Minibinder mutations against a Microbacterium META domain-containing protein

The target is a META domain-containing protein from Microbacterium.

Target sequence: MDGTPMLVIETPCNTLNIPVRLRGSIIVPGAATATLKACDQTRAAEQAWVEKVFASDVDWARVDGRLEITGGDATIVFGPDE

Starting binder: EVTITLTGGYVRVSFRSYARRRDDPDEPIPVRVSILLPASYYDALRRLYRAIRRRVGSERVAPEMARAALAIAAGEDPEDFLREVEEQ

Structure prediction before any mutation:
């Protein structure tokens, strides 16, 4: 898979680098890496939630003018401007 | 809100986004999400962004550009995608 697509997700603490494969609306994450900043408890919890989204295969879908990627108990939202 | 930049041999298509947690939906987690694509796609992606923005308006361009970037990451030719958008 030449030029494997990569998602880069900058959380409030660390940045996640997630290689992905795409099958229709399914995103199949590979082995993620992360930067190694020290995070306080709040930032660590936030980062863990984002990491959980991509812990297994995820859907993306158009919802009410937004694009949403849903995994586990969290959804990443690409919305209209405020 | 959507940025398209050349970085280290890649084009980075970046979005200001957020993660909404089911058990705390009132405190979203701000994230910046970027999709990395081959650097040779830079001009086509900028043209695609402008075409999408013209079609759907600046308020709705981000979700449509994200969908397009994912489709292109899945293997669709950005020039073919651009043609499709312009025909709508």

All structures and binding effects here are computed, and none has been tested by experiment.

Trial 1. Once p.Arg22Phe and p.Pro30Ser are introduced, the binder is predicted to be neither tighter nor weaker. Phe22 gives up the salt bridge to target Asp73 but keeps the backbone hydrogen bond and side-chain contact, so this loop's charge looks dispensable. Ser30 only grazes target Pro12, which the proline rested against. Neither mutation is kept.

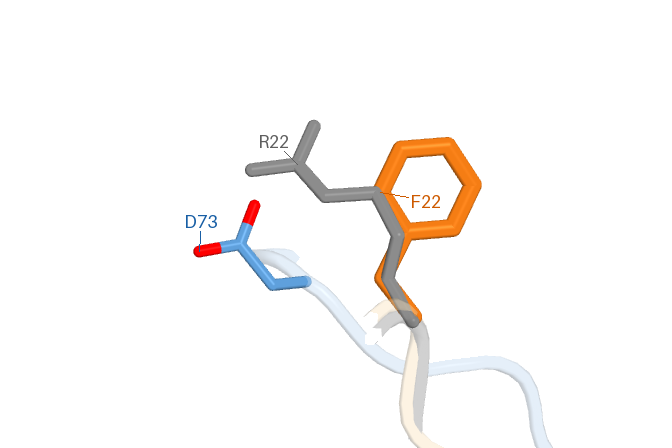
Binder p.Arg22Phe beside target Asp73, with the old side chain gray, the new one orange and target residues blue. Throughout, dashed lines are the polar contacts of just the one model drawn; the text follows the consensus of the predictions, so the two can differ.

Trial 2. Note on p.Glu1Asn, p.Arg20Lys and p.Ala66Lys: predicted binding drops sharply, and the set is discarded. On the binder's second strand, Lys20 loses arginine's salt bridge to target Glu68 and its backbone bond to Thr75. In the second helix, Lys66 puts a charge where alanine met target Phe78, and that contact fades. Either could be costly, whereas binder residue 1 had little contact to lose.

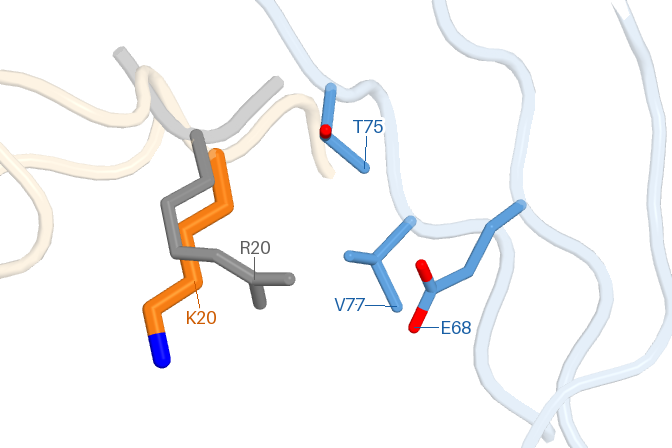
Binder p.Arg20Lys with target Glu68, Thr75 and Val77.

Trial 3. With p.Ile29Met, p.Glu59Ala and p.Glu64Val in place, modeled binding falls. Met29, on the third strand, keeps target Pro12 and Glu46 and adds Trp49. In the second helix, however, Ala59 loses a backbone bond to target Asp81, and Val64 cannot form the salt bridge to target Arg62. These polar losses may outweigh the added packing. The working design stands.

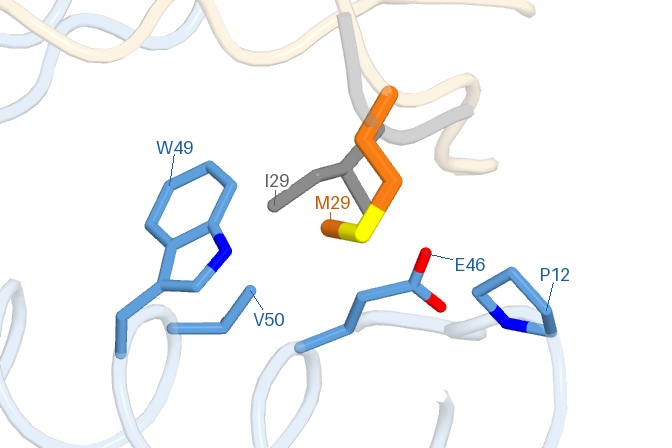
Binder p.Ile29Met with target Pro12, Glu46, Trp49 and Val50.

Trial 4. Together, p.Tyr18Trp, p.Leu70Asn and p.Ala74Glu seem to diminish predicted affinity greatly. Trp18 keeps its backbone bond to target Val77, but its larger ring leans on Asp81 instead. Asn70 leaves target Trp60 for Leu22, and Glu74 bonds to the backbone of target Gly24. Polar side chains probably suit this hydrophobic patch poorly, though the mutations cannot be separated. All are dropped.

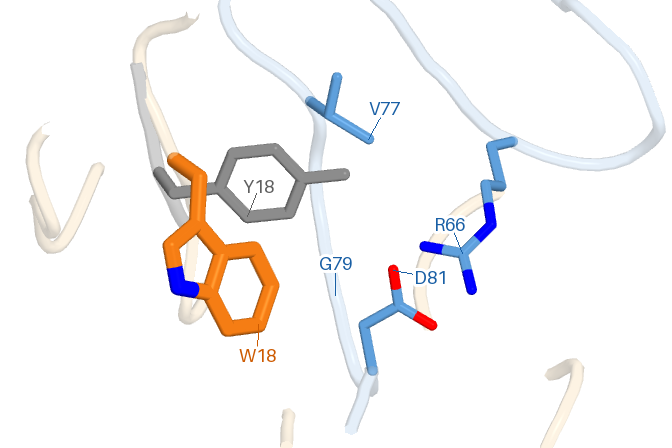
Binder p.Tyr18Trp with target Arg66, Val77, Gly79 and Asp81.

Trial 5. With p.Glu1Leu, p.Arg12Asp and p.Glu64Asp, the binder is expected to hold the target about as well as the working design. Asp64, though shorter, preserves the salt bridge to target Arg62, suggesting that either acid serves. Binder positions 1 and 12 make only marginal contact to begin with. Nothing is carried forward.

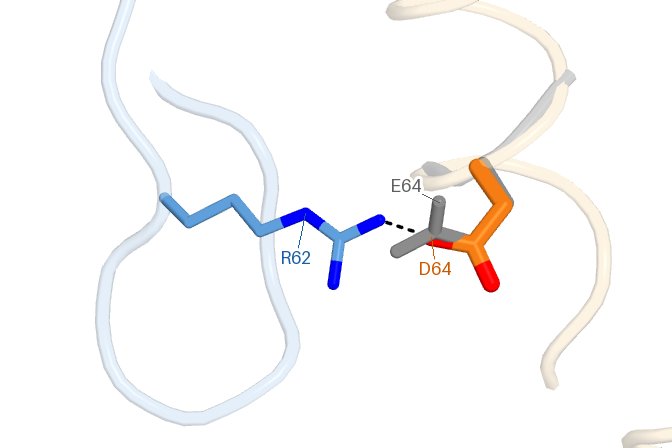
Binder p.Glu64Asp with target Arg62.

Trial 6. Once p.Glu59Asp, p.Ala73Leu and p.Ala74Ser are introduced, predicted binding is essentially unchanged. Leu73 extends from target Pro5 to Leu22, and the small Ser74 still sits against Leu22. Asp59 loses the backbone bond to target Asp81, so that bond is either minor or offset by the new packing. The working design stays.

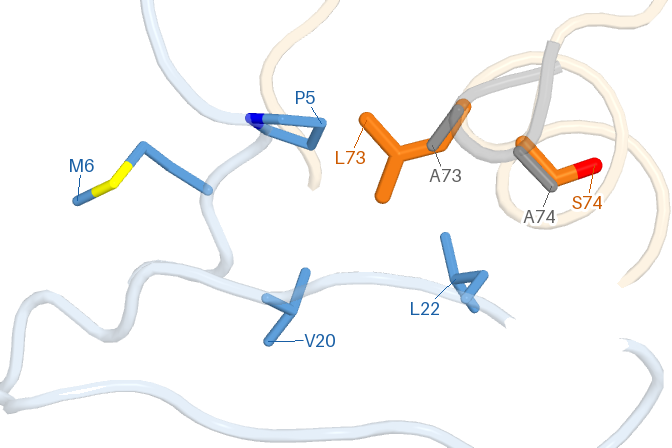
Binder p.Ala73Leu and p.Ala74Ser with target Pro5, Met6, Val20 and Leu22.

Trial 7. Note on p.Arg12Glu and p.Arg22Asp: computed binding stays put. Asp22 replaces the salt bridge to target Asp73 with a like-charge pairing, yet the backbone bond holds, again suggesting that charge matters little here. Glu12 loses only a faint touch with target Val8. Neither is adopted.

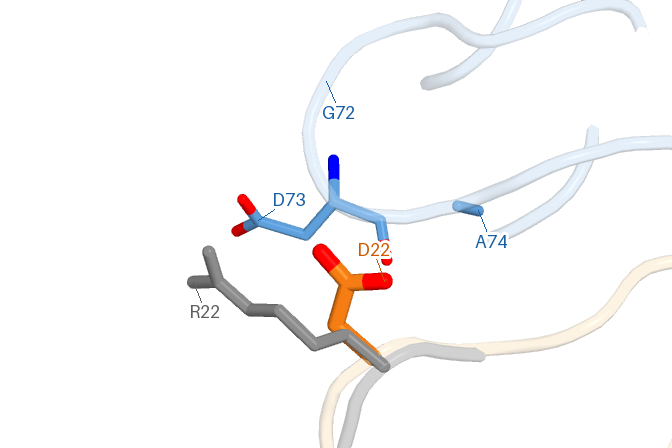
Binder p.Arg22Asp with target Gly72, Asp73 and Ala74.

Trial 8. With p.Arg22Lys, p.Pro30Phe and p.Val31Ala in place, predicted binding falls. Lys22 loses the salt bridge to target Asp73 and Phe30 loosens from target Pro12, but similar losses were tolerated in trial 1. That casts suspicion on Ala31, which appears too short to cover target Ile9 as valine does. The set is rejected.

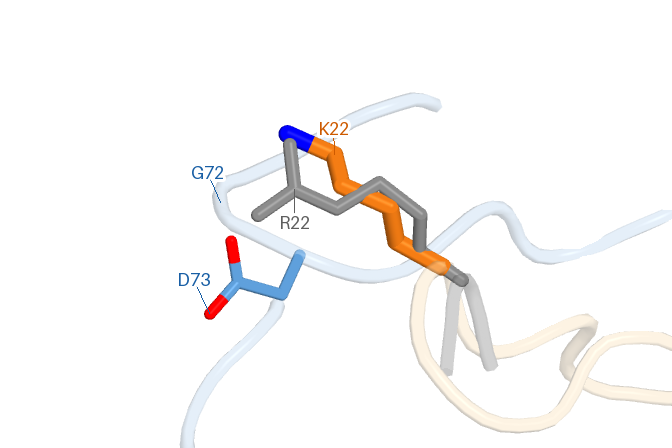
Binder p.Arg22Lys with target Gly72 and Asp73.

Trial 9. The pair p.Leu36Val and p.Ala66Met seems to enhance affinity in the model. Val36, a branched residue suited to strands, keeps the backbone bond to target Met6 and trades side-chain contact with Met6 and Val8 for Met1. Met66 reaches target Leu67 as well as Phe78, and binder Ser17 and Pro63 also settle against Phe78. Fuller burial of that ring is a plausible cause, though neither mutation is tested alone. Both enter the working design.

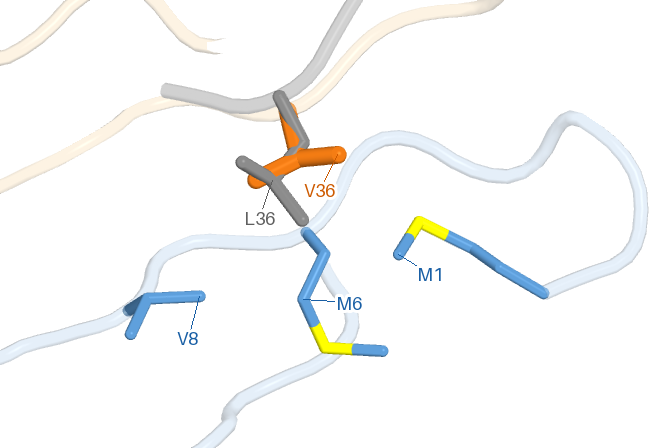
Binder p.Leu36Val with target Met1, Met6 and Val8.

Trial 10. Carrying p.Tyr10Phe, p.Arg21Ala and p.Ala73Gln, the binder is predicted to hold the target far more loosely. Phe10 lacks the hydroxyl that bonded to the backbone of target Met1. Ala21 still touches target Trp49 but offers much less surface, and its neighbors Arg20 and Arg22 lose their salt bridges. Gln73 leaves target Leu22 and bonds to the Met6 backbone. The blame cannot be apportioned, and none is kept.

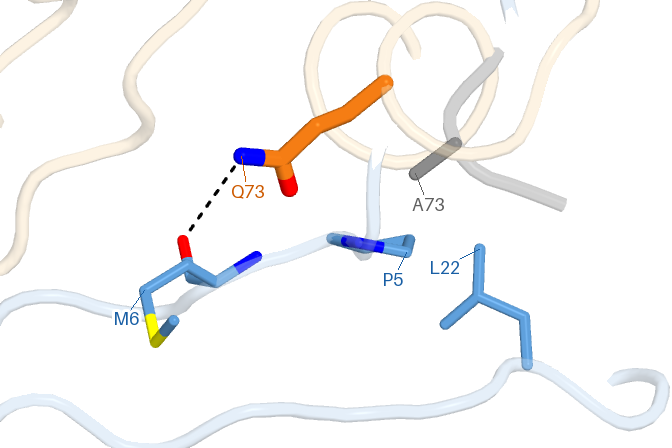
Binder p.Ala73Gln with target Pro5, Met6 and Leu22.

Trial 11. Once p.Ala19Leu, p.Leu48Ile and p.Ala62Pro are introduced, the binder is predicted to be tighter. On the second strand, where alanine scarcely reached the target, Leu19 nestles among target Trp49, Val50, Ala74 and Ile76. Filling this hydrophobic pocket is the likeliest explanation. Binder positions 48 and 62 have no lasting target contact before or after, though they could act through the fold. All three join the working design.

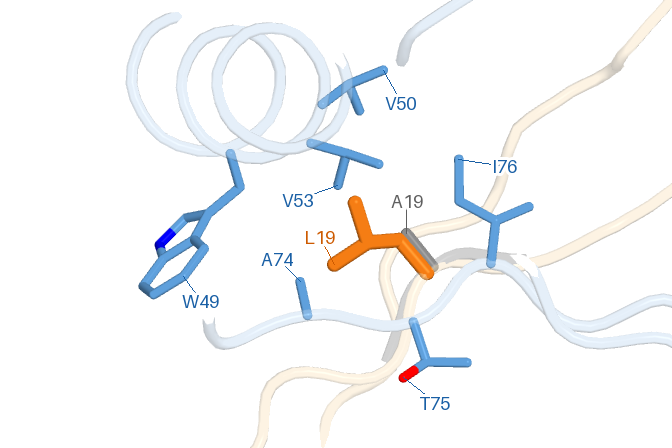
Binder p.Ala19Leu with target Trp49, Val50, Val53, Ala74, Thr75 and Ile76.

Trial 12. Note on p.Ile35Trp and p.Arg67Leu: modeled binding goes down steeply. Trp35 spreads from target Leu7 onto Pro5, Met6 and Val20, while binder Leu19 slips from target Val50, so the bulky ring may shift the fit. Leu67 in the binder keeps target Trp60 and Arg62 and removes a like-charge pairing with the latter. Despite those apparent gains, the pair is dropped.

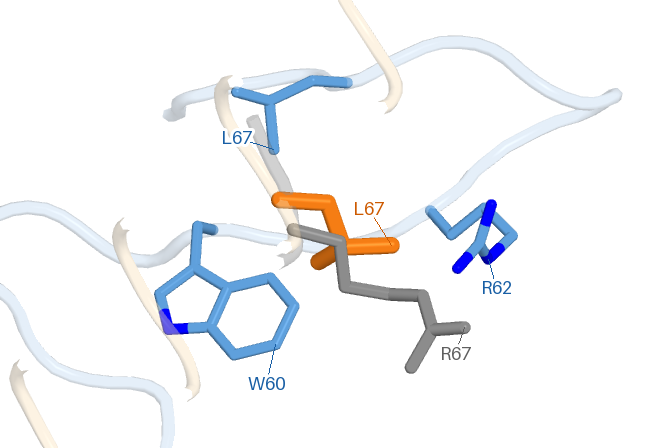
Binder p.Arg67Leu with target Trp60, Arg62 and Leu67.

Trial 13. With p.Phe15Tyr and p.Arg21Ala in place, predicted binding falls a long way. Tyr15 keeps target Phe78 and adds hydrogen bonds to the backbone of Gly79 and Asp81, but binder Pro63 loses Phe78 and Ile35 loses target Leu7. Ala21 again offers target Trp49 only a methyl group. Its presence in trial 10 as well suggests, without proving, that the long arginine matters. The working design stands.

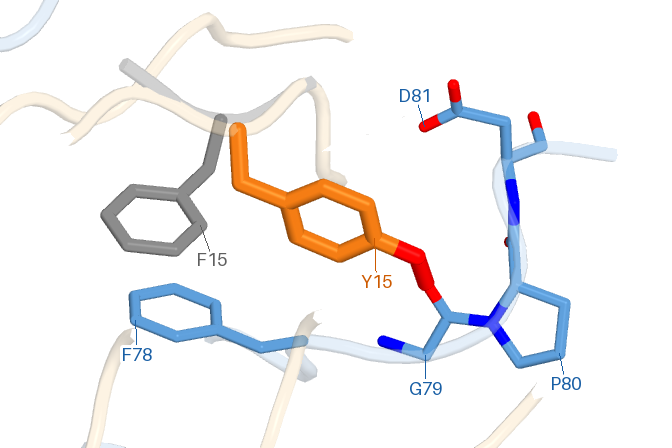
Binder p.Phe15Tyr with target Phe78, Gly79, Pro80 and Asp81.

Trial 14. The combination of p.Tyr18Leu, p.Arg20Lys and p.Leu70Asn seems to diminish computed affinity. Leu18 keeps the backbone bond to target Val77 but loses the ring's packing there. Lys20 picks up Val77 yet again misses the salt bridge to target Glu68. Asn70 bonds to the backbone of target Gly24 and keeps Trp60, but gives up hydrophobic contact with target Leu67. Each loss could contribute, and all three mutations are discarded.

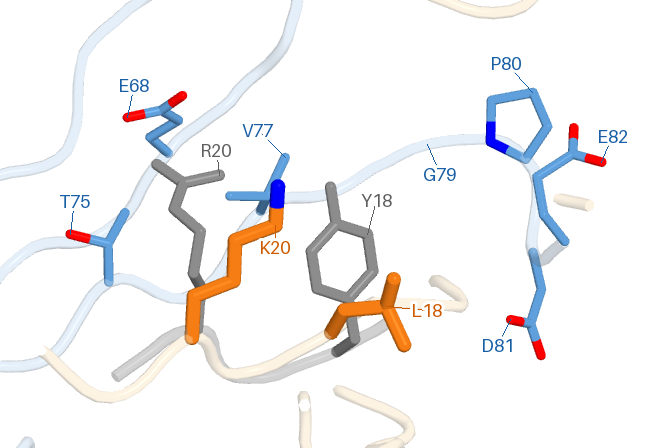
Binder p.Arg20Lys and p.Tyr18Leu with target Glu68, Thr75, Val77 and Gly79 through Glu82.

Trial 15. With p.Tyr18Leu and p.Arg67Leu, the binder is expected to grip more loosely than the working design. Leu18 again lacks side-chain contact with target Val77. The new leucine at 67 keeps target Trp60 and moves from Arg62 to target Leu67, which binder Leu70 no longer reaches. Arginine's long side chain may be worth its nearness to a like charge, but the mutations are not separated. Neither is kept.

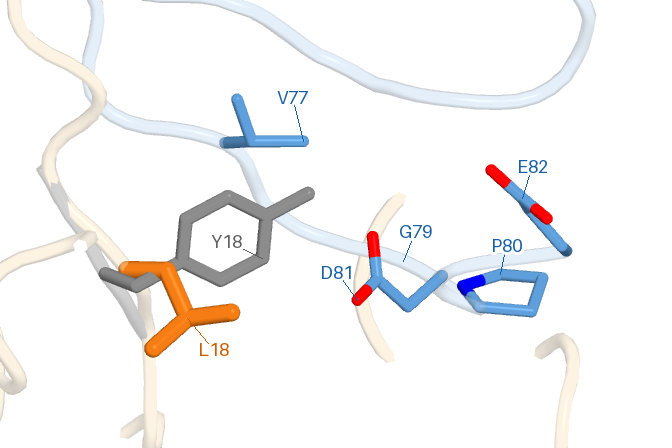
Binder p.Tyr18Leu with target Val77 and Gly79 through Glu82.

Trial 16. Once p.Pro63Val and p.Met66Leu are introduced, predicted binding is weaker. Val63 keeps target Arg66 and Leu67 but loses Phe78 and Gly79, which the proline ring covered. Leu66 touches target Leu67 and Phe78 just as methionine does. The contacts therefore point toward position 63, though side-chain shape at 66 may also count. The working design is unchanged.

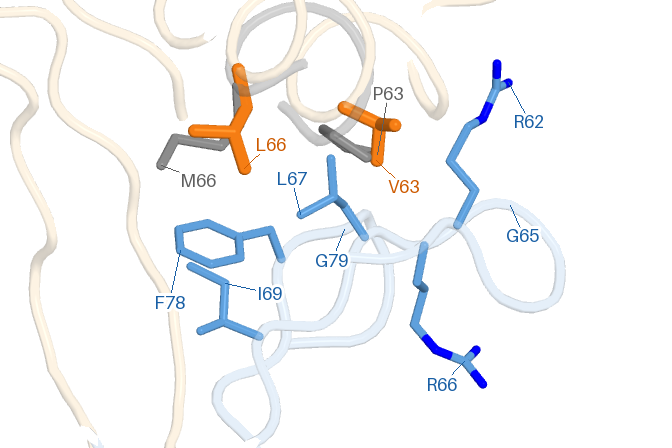
Binder p.Pro63Val and p.Met66Leu with target Arg62, Gly65, Arg66, Leu67, Ile69, Phe78 and Gly79.

Trial 17. Note on p.Tyr10Phe and p.Arg60Val: predicted binding drops heavily. Phe10 lies against target Met1 but cannot hydrogen bond to its backbone, and Val60 loses arginine's contact with target Gly65. The shared mutation with trial 10 implicates the tyrosine hydroxyl, although these small contact changes do not fully explain so large a drop. Both are rejected.

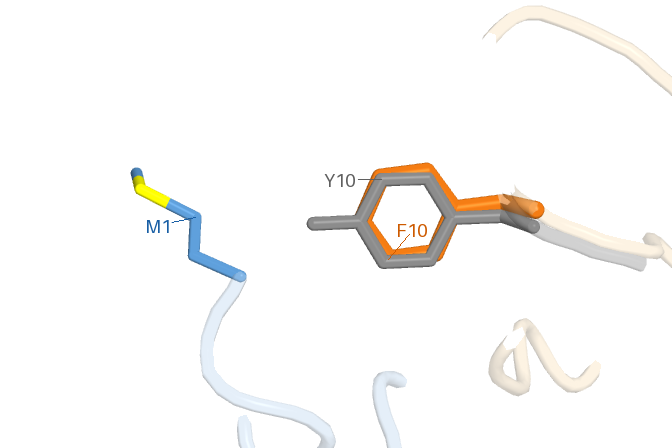
Binder p.Tyr10Phe with target Met1.

Trial 18. With p.Leu19Ala, p.Val36Arg and p.Met66Ala in place, modeled binding falls. Ala19 largely vacates the pocket by target Trp49, Val50, Ala74 and Ile76. Ala66 still touches target Leu67 and Phe78, but with less bulk, and binder Ser17 loses Phe78. Arg36 keeps the backbone bond to target Met6 and adds side-chain contact. The result fits a benefit from larger hydrophobic residues at 19 and 66 without isolating either. None is adopted.

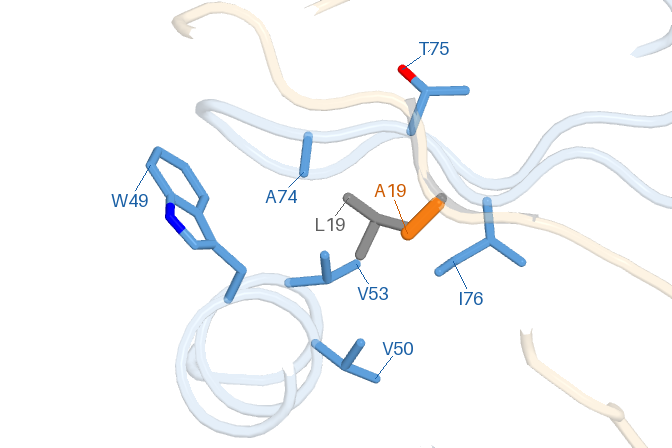
Binder p.Leu19Ala with target Trp49, Val50, Val53, Ala74, Thr75 and Ile76.

The best design overall comes from trial 11 and carries p.Ala19Leu, p.Leu36Val, p.Leu48Ile, p.Ala62Pro and p.Ala66Met. It is predicted to bind far better than the starting binder, with a confidently modeled interface.

Final binder: EVTITLTGGYVRVSFRSYLRRRDDPDEPIPVRVSIVLPASYYDALRRIYRAIRRRVGSERVPPEMMRAALAIAAGEDPEDFLREVEEQ

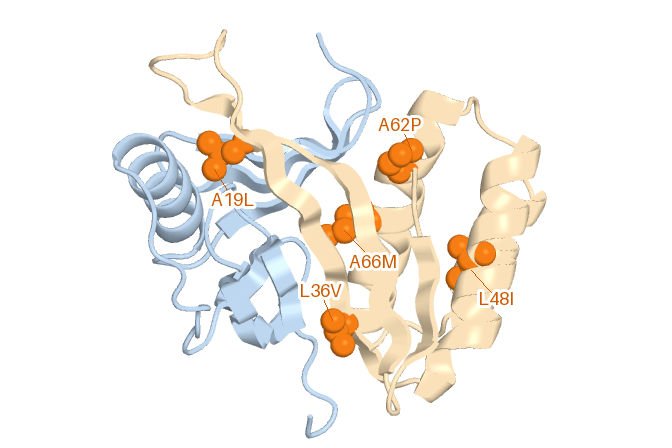
The whole final complex, with the target pale blue, the binder pale orange and the side chains that differ from the start as orange spheres.

The predictions favor a binder that pairs backbones with two target strands, through binder residues 18 and 20 at target Val77 and Thr75, and residues 32, 34 and 36 at target Glu10, Val8 and Met6. Hydrophobic side chains fill in around this frame. Favored binder residues are Leu19 in the pocket by target Trp49, Val31 on Ile9, Ile35 on Leu7, Leu70 on Trp60, and Phe15, Pro63 and Met66 around Phe78.

The models also favor keeping binder Tyr10 for its bond to target Met1, Tyr18 over Val77, Arg20 for Glu68, Arg21 against Trp49, Arg67 against Trp60, and an acid at 64 for target Arg62. Charge at binder positions 12 and 22 appears to matter little. The predictions disfavor shrinking residues 19, 21 or 31, placing tryptophan at 18 or 35, and putting lysine at 66 or asparagine at 70, although each was tried only alongside other mutations. Added contacts alone are no guarantee of better predicted binding.